# Interface edits in a nanobody against UPF0225 protein CTY14_00040

The target is UPF0225 protein CTY14_00040 from Nitrosomonadales.

Target sequence: MSECPCGSGNAYQACCEQYHLGIAAPNAEALMRSRYSAYVLKLEAYLLTTWHPDTRPADLNLNQDPIKWLGLQVKKYKKIDENHAVVEFVARYKHADNLSGRAERLHETSQFERIHANWYYLNGDHQ

Starting nanobody (VHH), numbered sequentially along the chain: QVQLQESGGGLVQAGGSLRLSCAASAAISRFYRMGWYRQAPGKERAAAAAATRGGYITAADSVKGRFTISRDNAKNTVYLQMNSLKPEDTAVYYCAARRGPINYETYWGQGTQVTVSS

In silico complex, binder last:
Amino acid sequence: MSECPCGSGNAYQACCEQYHLGIAAPNAEALMRSRYSAYVLKLEAYLLTTWHPDTRPADLNLNQDPIKWLGLQVKKYKKIDENHAVVEFVARYKHADNLSGRAERLHETSQFERIHANWYYLNGDHQ
Amino acid sequence: QVQLQESGGGLVQAGGSLRLSCAASAAISRFYRMGWYRQAPGKERAAAAAATRGGYITAADSVKGRFTISRDNAKNTVYLQMNSLKPEDTAVYYCAARRGPINYETYWGQGTQVTVSS
């Protein structure tokens, strides 16, 4: 697979892979895209490491929920200040074990905080 | 903060049935996925059965056909009907809920003991 799951139009190796390998995301939008790609690729450690310490879950159990991700659309990115940002996105998905199921939408406005030069996912509002 | 309270556990003979209840402090229609995990002595907690808001149901192979999950939105309660119980079903059963498919933590109840004697 050459195209990044995040839908940027770039190859994975030139997009989210660098962040999955340890390079800090430069802004909240890049982090958000890389976290979506991590959900697609089931990179649980990356998701937990980039989750804000105050809100981080103990585990995600990604394999317990057979989700087929169908795409990501970033709707809006707003940097509030040097350490706070908001990203609004829509992601579409299906349950992989239900071949006739309809696609569902997740519409979230996510908040991000930068701590010591690294961006973290804090929480989100769902519509 | 969401609170989940399990009830309905107990001691039952092999072949018997139990119905577990999980009462939620918030409307259960807001949860993407609700279900039950179980932890047998000395084992890791494992998924038993769950249902998404959209009606997708998962169940461990060991309980398929014997356990049925359902919900009552008016009572904010999720049920696990357990039939044809076996000694290997003995475990602490935990209610679990998650508000979305990503970017959400799992909320856990405190657990209810189910013991199946031969």

Every structure and effect on binding described here comes from computation, not experiment.

## Design 1: T52Y, Y56L and P101Y

In the binder's CDR2, T52 rests on target H95, while Y56 touches target P66, H95 and D97 and hydrogen-bonds to D97. In CDR3, P101 lies against target W69, Y93 and L106. With T52Y, Y56L and P101Y applied, predicted binding is reduced.

No reliable pose emerges. The new tyrosines may crowd the interface, but no single edit can be blamed. The starting binder remains the incumbent, the best design so far.

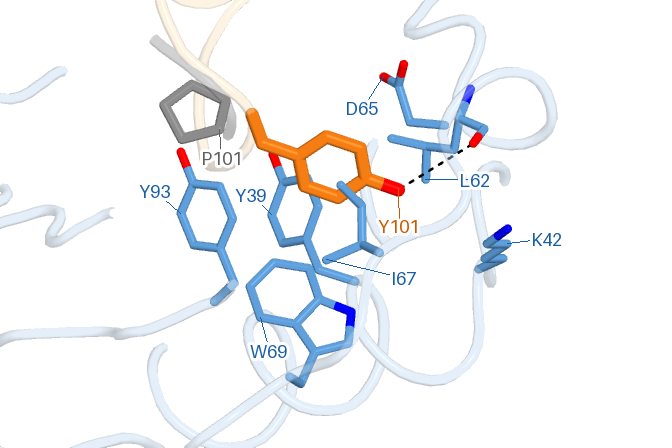
P101Y, with the old side chain gray, the new one orange and target residues, including W69 and Y93, blue. Each close-up shows one of several predicted models, with close polar atoms joined by dashes; the text follows the consensus of the predictions, so the two can differ.

## Design 2: T52H

This edit replaces only the threonine beside target H95. The binder carrying T52H is predicted to outperform the incumbent.

H52 keeps that contact and adds a hydrogen bond to target D65. Histidine plausibly reaches a carboxylate that the shorter threonine cannot. T52H is carried forward.

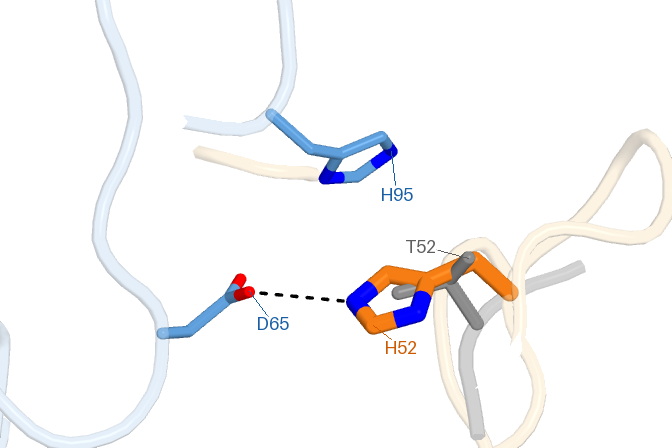
T52H with target D65 and H95.

## Design 3: Y32N

Y32 in CDR1 hydrogen-bonds to target D65 and lies against D65, Y93 and H95. In summary, Y32N is a predicted setback.

N32 only grazes target Y93, and binder H52 loses its bond to D65. New contacts elsewhere, including a salt bridge from binder R33 to target D97, apparently cannot replace the ring's broad surface. Y32 stays.

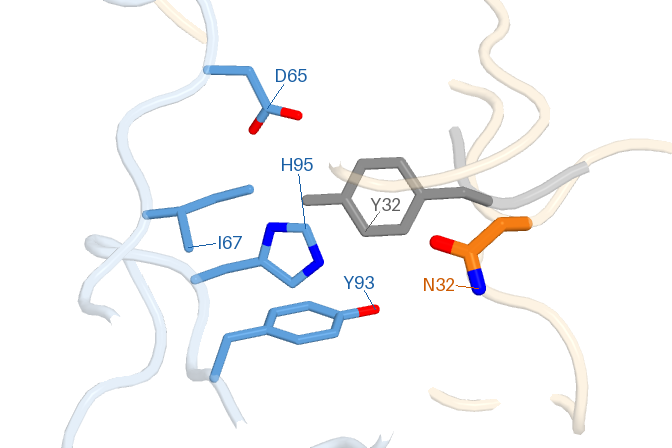
Y32N with target D65, I67, Y93 and H95.

## Design 4: G100S

G100 in CDR3 has no side chain and scarcely meets target H126. Where G100S is made, modelled affinity climbs.

S100 hydrogen-bonds to target E108, and the pose shifts. Binder Y32 now reaches target I67, and binder I102 gains contact with target E108 and a backbone hydrogen bond to Y39. Binder N103 gives up bonds to target R35, Y39 and Y121. The benefit may come from the added hydroxyl, the new seating or both. G100S joins T52H in the incumbent.

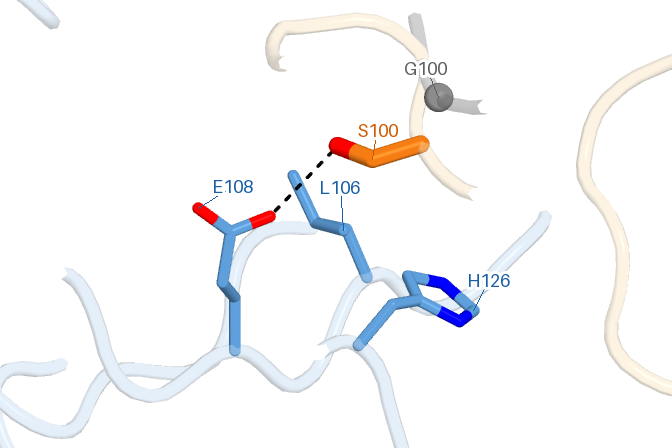
G100S with target L106, E108 and H126.

## Design 5: Y56V

Binder Y56 now spans target H95, D97 and N98, hydrogen-bonding to D97. The binder bearing Y56V is expected to engage the target less tightly than the incumbent does.

V56 retains H95 and N98 but loses D97, and binder Y32 parts from target H95. Valine is probably too short and nonpolar for this polar target loop. The edit is dropped.

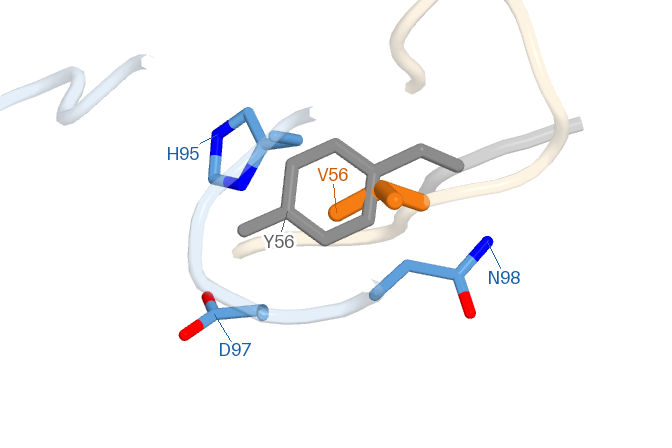
Y56V with target H95, D97 and N98.

## Design 6: R30N, R53K and R99L

R30 in CDR1 touches target Q127, R53 in CDR2 skims target H95, E104, R105 and Q127, and R99 in CDR3 makes a backbone hydrogen bond to target H126. With R30N, R53K and R99L applied, predicted binding is maintained.

N30 barely reaches Q127, K53 hydrogen-bonds to the R105 backbone, and L99 leans on H126 in place of the earlier bond. Small gains and losses may cancel. The incumbent is unchanged.

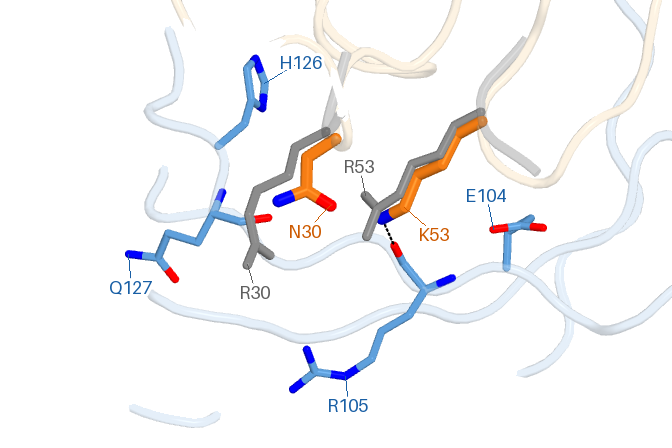
R53K and R30N with target E104, R105, H126 and Q127.

## Design 7: R30T, R33Y and Y56M

In CDR1, R30 contacts target Q127 and R33 brushes target D65, while Y56 in CDR2 covers target H95, D97 and N98. The binder carrying R30T, R33Y and Y56M is predicted to underperform the incumbent by a wide margin.

Neither T30 nor Y33 holds a lasting contact, and M56 touches D97 and N98 without a hydrogen bond. The pose shifts, restoring some bonds from binder N103 but breaking the one between binder S100 and target E108. This design cannot separate the three edits, and none is kept.

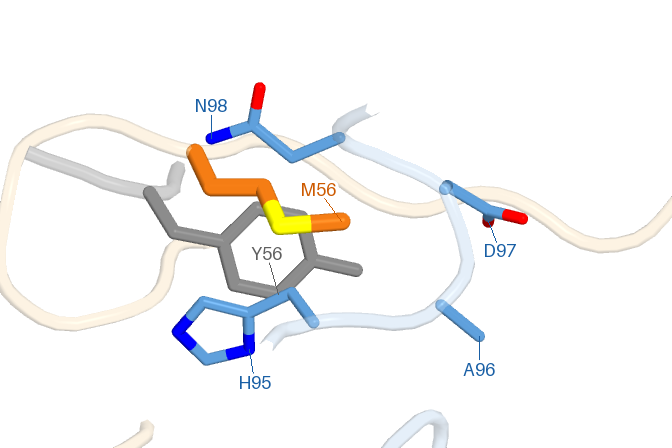
Y56M with target H95, A96, D97 and N98.

## Design 8: P101D

Binder P101 sits against target W69, Y93 and L106, all on strands. In summary, P101D is a large predicted setback.

No dependable pose is found, so the new contacts are unknown. A carboxylate is probably costly to bury among aromatic and aliphatic side chains, and losing proline may also loosen CDR3. P101 stays.

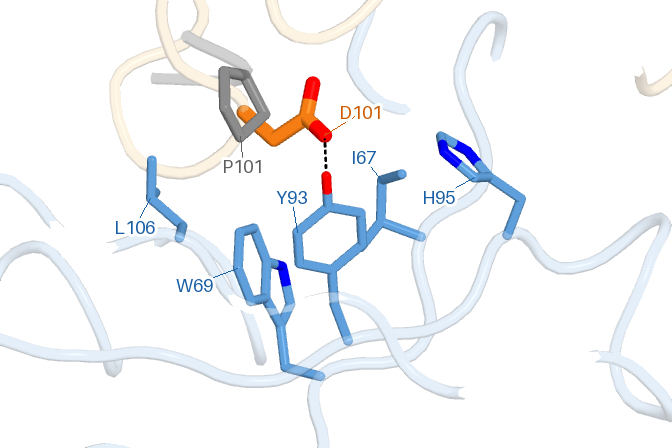
P101D with target I67, W69, Y93, H95 and L106.

## Design 9: Y32L

Binder Y32 hydrogen-bonds to target D65 and also contacts I67, Y93 and H95. Where Y32L is made, computed affinity falls sharply.

The binder cannot be placed with confidence. Since both polar asparagine and hydrophobic leucine fall short, the site seems to need tyrosine's combination of a flat ring and a distant hydroxyl. Y32 is retained.

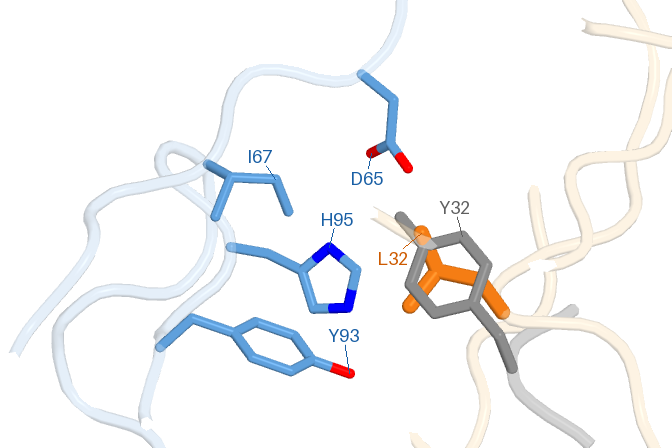
Y32L with target D65, I67, Y93 and H95.

## Design 10: Y56L

This edit removes the binder tyrosine that covers target H95, D97 and N98. The binder bearing Y56L is predicted to engage the target less tightly than the incumbent does.

L56 touches only H95, and a new salt bridge from binder R53 to target E104 does not appear to compensate. Leucine, like valine, loses D97, suggesting that hydrophobic bulk cannot replace tyrosine's reach and polar tip. Y56 stays.

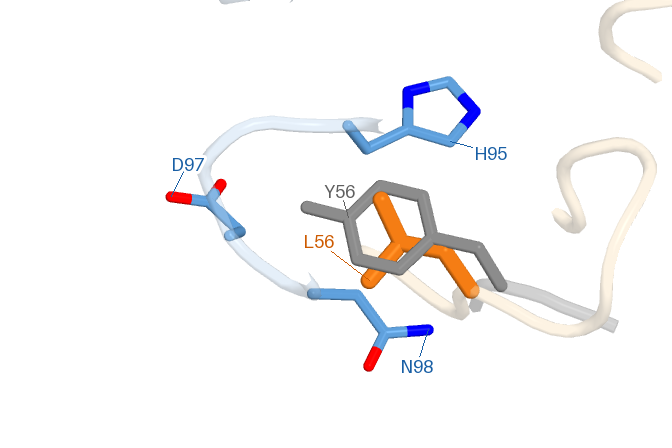
Y56L with target H95, D97 and N98.

## Design 11: R33Y

Binder R33 makes only glancing contact with target D65. With R33Y applied, predicted binding is greatly reduced.

Y33 finds no steady partner, and binder I102 loses contact with target E108. These changes do not explain so large a drop, although arginine may supply useful positive charge near D65. R33Y alone could account for the outcome of design 7, and it is discarded.

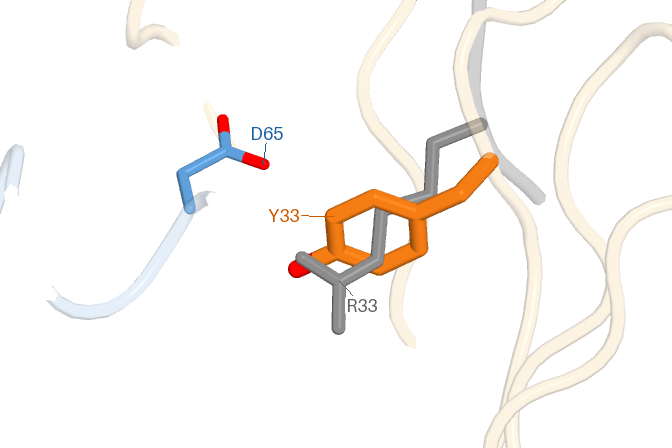
R33Y with target D65.

## Design 12: R53K, R99L and Y104F

Binder R53 skims target H95, E104, R105 and Q127, and binder R99 has a backbone hydrogen bond to target H126. Y104 in CDR3 rests on target W51, P57 and L60. The binder carrying R53K, R99L and Y104F is predicted to outperform the incumbent.

F104 keeps those partners and adds the target's helical Y39 and L62, while K53 and L99 make only faint contacts. Binder S100 loses its bond to target E108, and binder I102 loses target F89 and its backbone bond to Y39.

Shedding the hydroxyl may let the ring settle into a hydrophobic patch. The neutral design 6 also contains R53K and R99L, which points toward Y104F without isolating it. All three edits are carried forward.

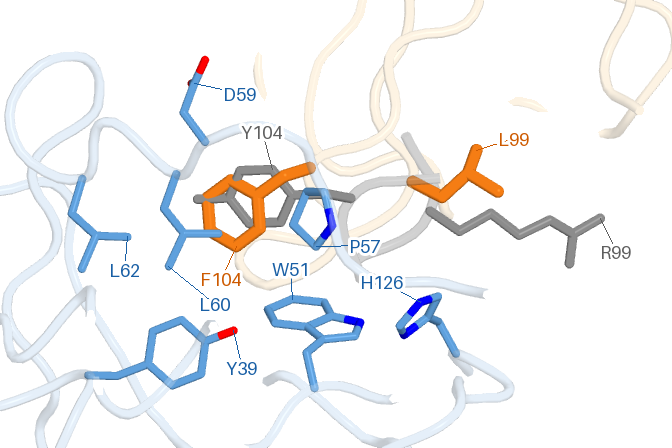
Y104F and R99L with target residues including Y39, W51, P57, L60, L62 and H126.

## Design 13: I102M

I102 in CDR3 nestles against target Y39, W69 and L106. In summary, I102M is predicted to be a neutral change.

M102 keeps these partners and adds target Y36 and F89, while binder L99 settles on target H126. The cost of ordering a flexible methionine may offset its wider reach. The incumbent keeps I102.

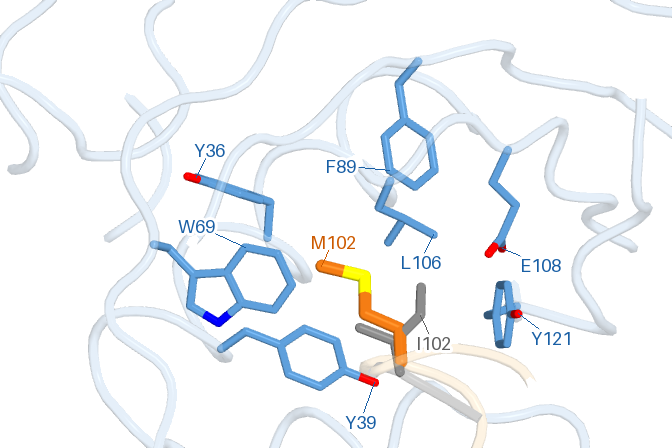
I102M with target residues including Y36, Y39, W69, F89 and L106.

## Design 14: T58Y, R98I and I102M

T58 in CDR2 has no regular target partner. In CDR3, R98 forms a salt bridge with target D65, and I102 touches target Y39, W69 and L106. Where T58Y, R98I and I102M are made, modelled affinity slips.

Y58 meets target Q64 and M102 again extends its contacts, but I98 holds none. Binder R33 and H52 form bonds to target D65, seemingly without making up the loss. Because I102M alone is neutral, removal of the R98 salt bridge is a plausible cause. The incumbent stands.

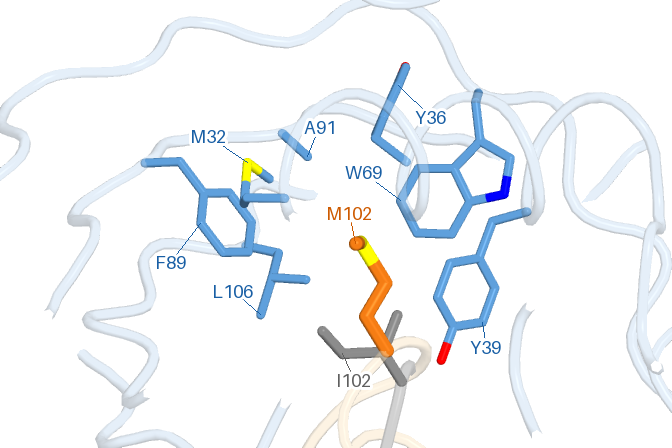
I102M with target residues including M32, Y36, Y39, W69 and F89.

## Design 15: R30N

Binder R30 now only brushes target H126 and Q127. The binder bearing R30N is expected to engage the target about as tightly as the incumbent does.

N30 rests on Q127, binder R33 gains a salt bridge to target D65, and binder L99 meets target H126. Position 30 probably contributes little from the edge of the interface. The edit is not adopted.

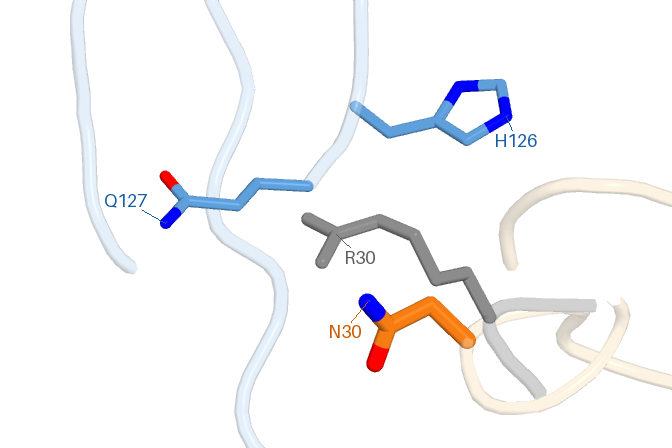
R30N with target H126 and Q127.

## Design 16: T58Y

This edit enlarges binder T58, which lacks a stable target contact. With T58Y applied, predicted binding is maintained.

Y58 touches target Q64, and other gains include a hydrogen bond from binder Y32 to target H95. These may be offset as binder F104 loses target Y39 and L62 and binder Y56 loses target N98. The result further implicates R98I in design 14. T58 stays.

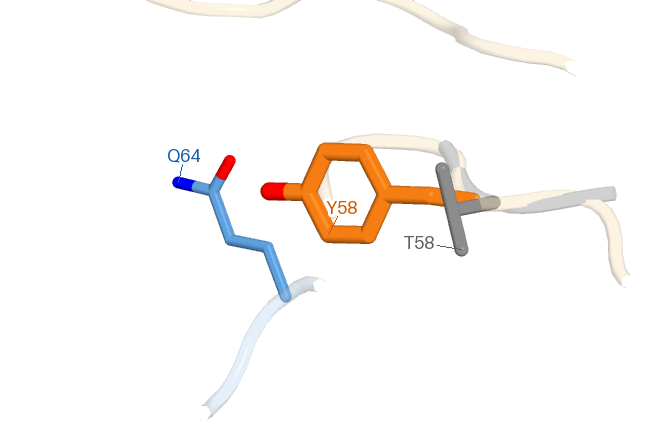
T58Y with target Q64, the old binder laid onto the new pose.

## Final design: T52H, R53K, R99L, G100S and Y104F

The overall best is design 12. It is predicted to bind far better than the starting nanobody, and its modelled interface is moderately confident.

Final sequence: QVQLQESGGGLVQAGGSLRLSCAASAAISRFYRMGWYRQAPGKERAAAAAAHKGGYITAADSVKGRFTISRDNAKNTVYLQMNSLKPEDTAVYYCAARLSPINFETYWGQGTQVTVSS

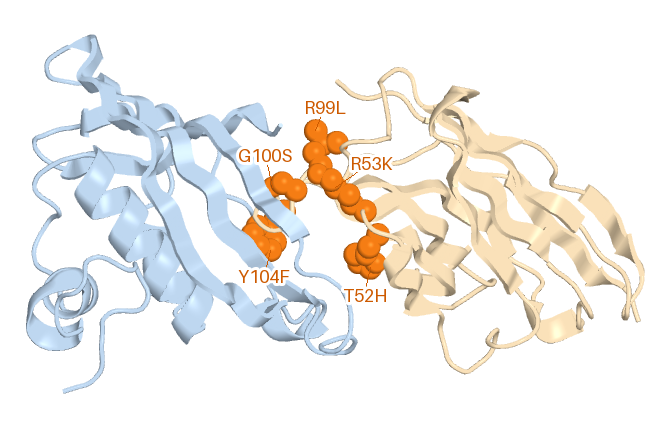
The final complex, with the target pale blue, the binder pale orange and side chains that differ from the start as orange spheres.

## What this target wants from a binder

The predictions favor a hydrophobic stretch in CDR3. Binder P101 lies on target I67, W69, Y93 and L106, binder I102 on target Y39, W69 and L106, and binder F104 on target Y39, W51, P57, L60 and L62. Methionine serves about as well at 102. Serine is preferred to glycine at 100, although in the final model it rests on target H126 without its earlier hydrogen bond.

Around target D65, H95 and D97, they favor polar aromatic and basic side chains: tyrosines at binder 32 and 56, histidine at 52, arginine at 33 and probably arginine at 98. Binder Y32 and R98 keep their bonds to target D65 in the final model, whereas binder H52 and Y56 retain only packing contacts.

They disfavor aspartate at binder 101, smaller nonaromatic residues at 32 or 56, and loss of positive charge near target D65, even from a residue that hardly touches it. Extra contacts from binder 58 or 102 bring no predicted gain on their own.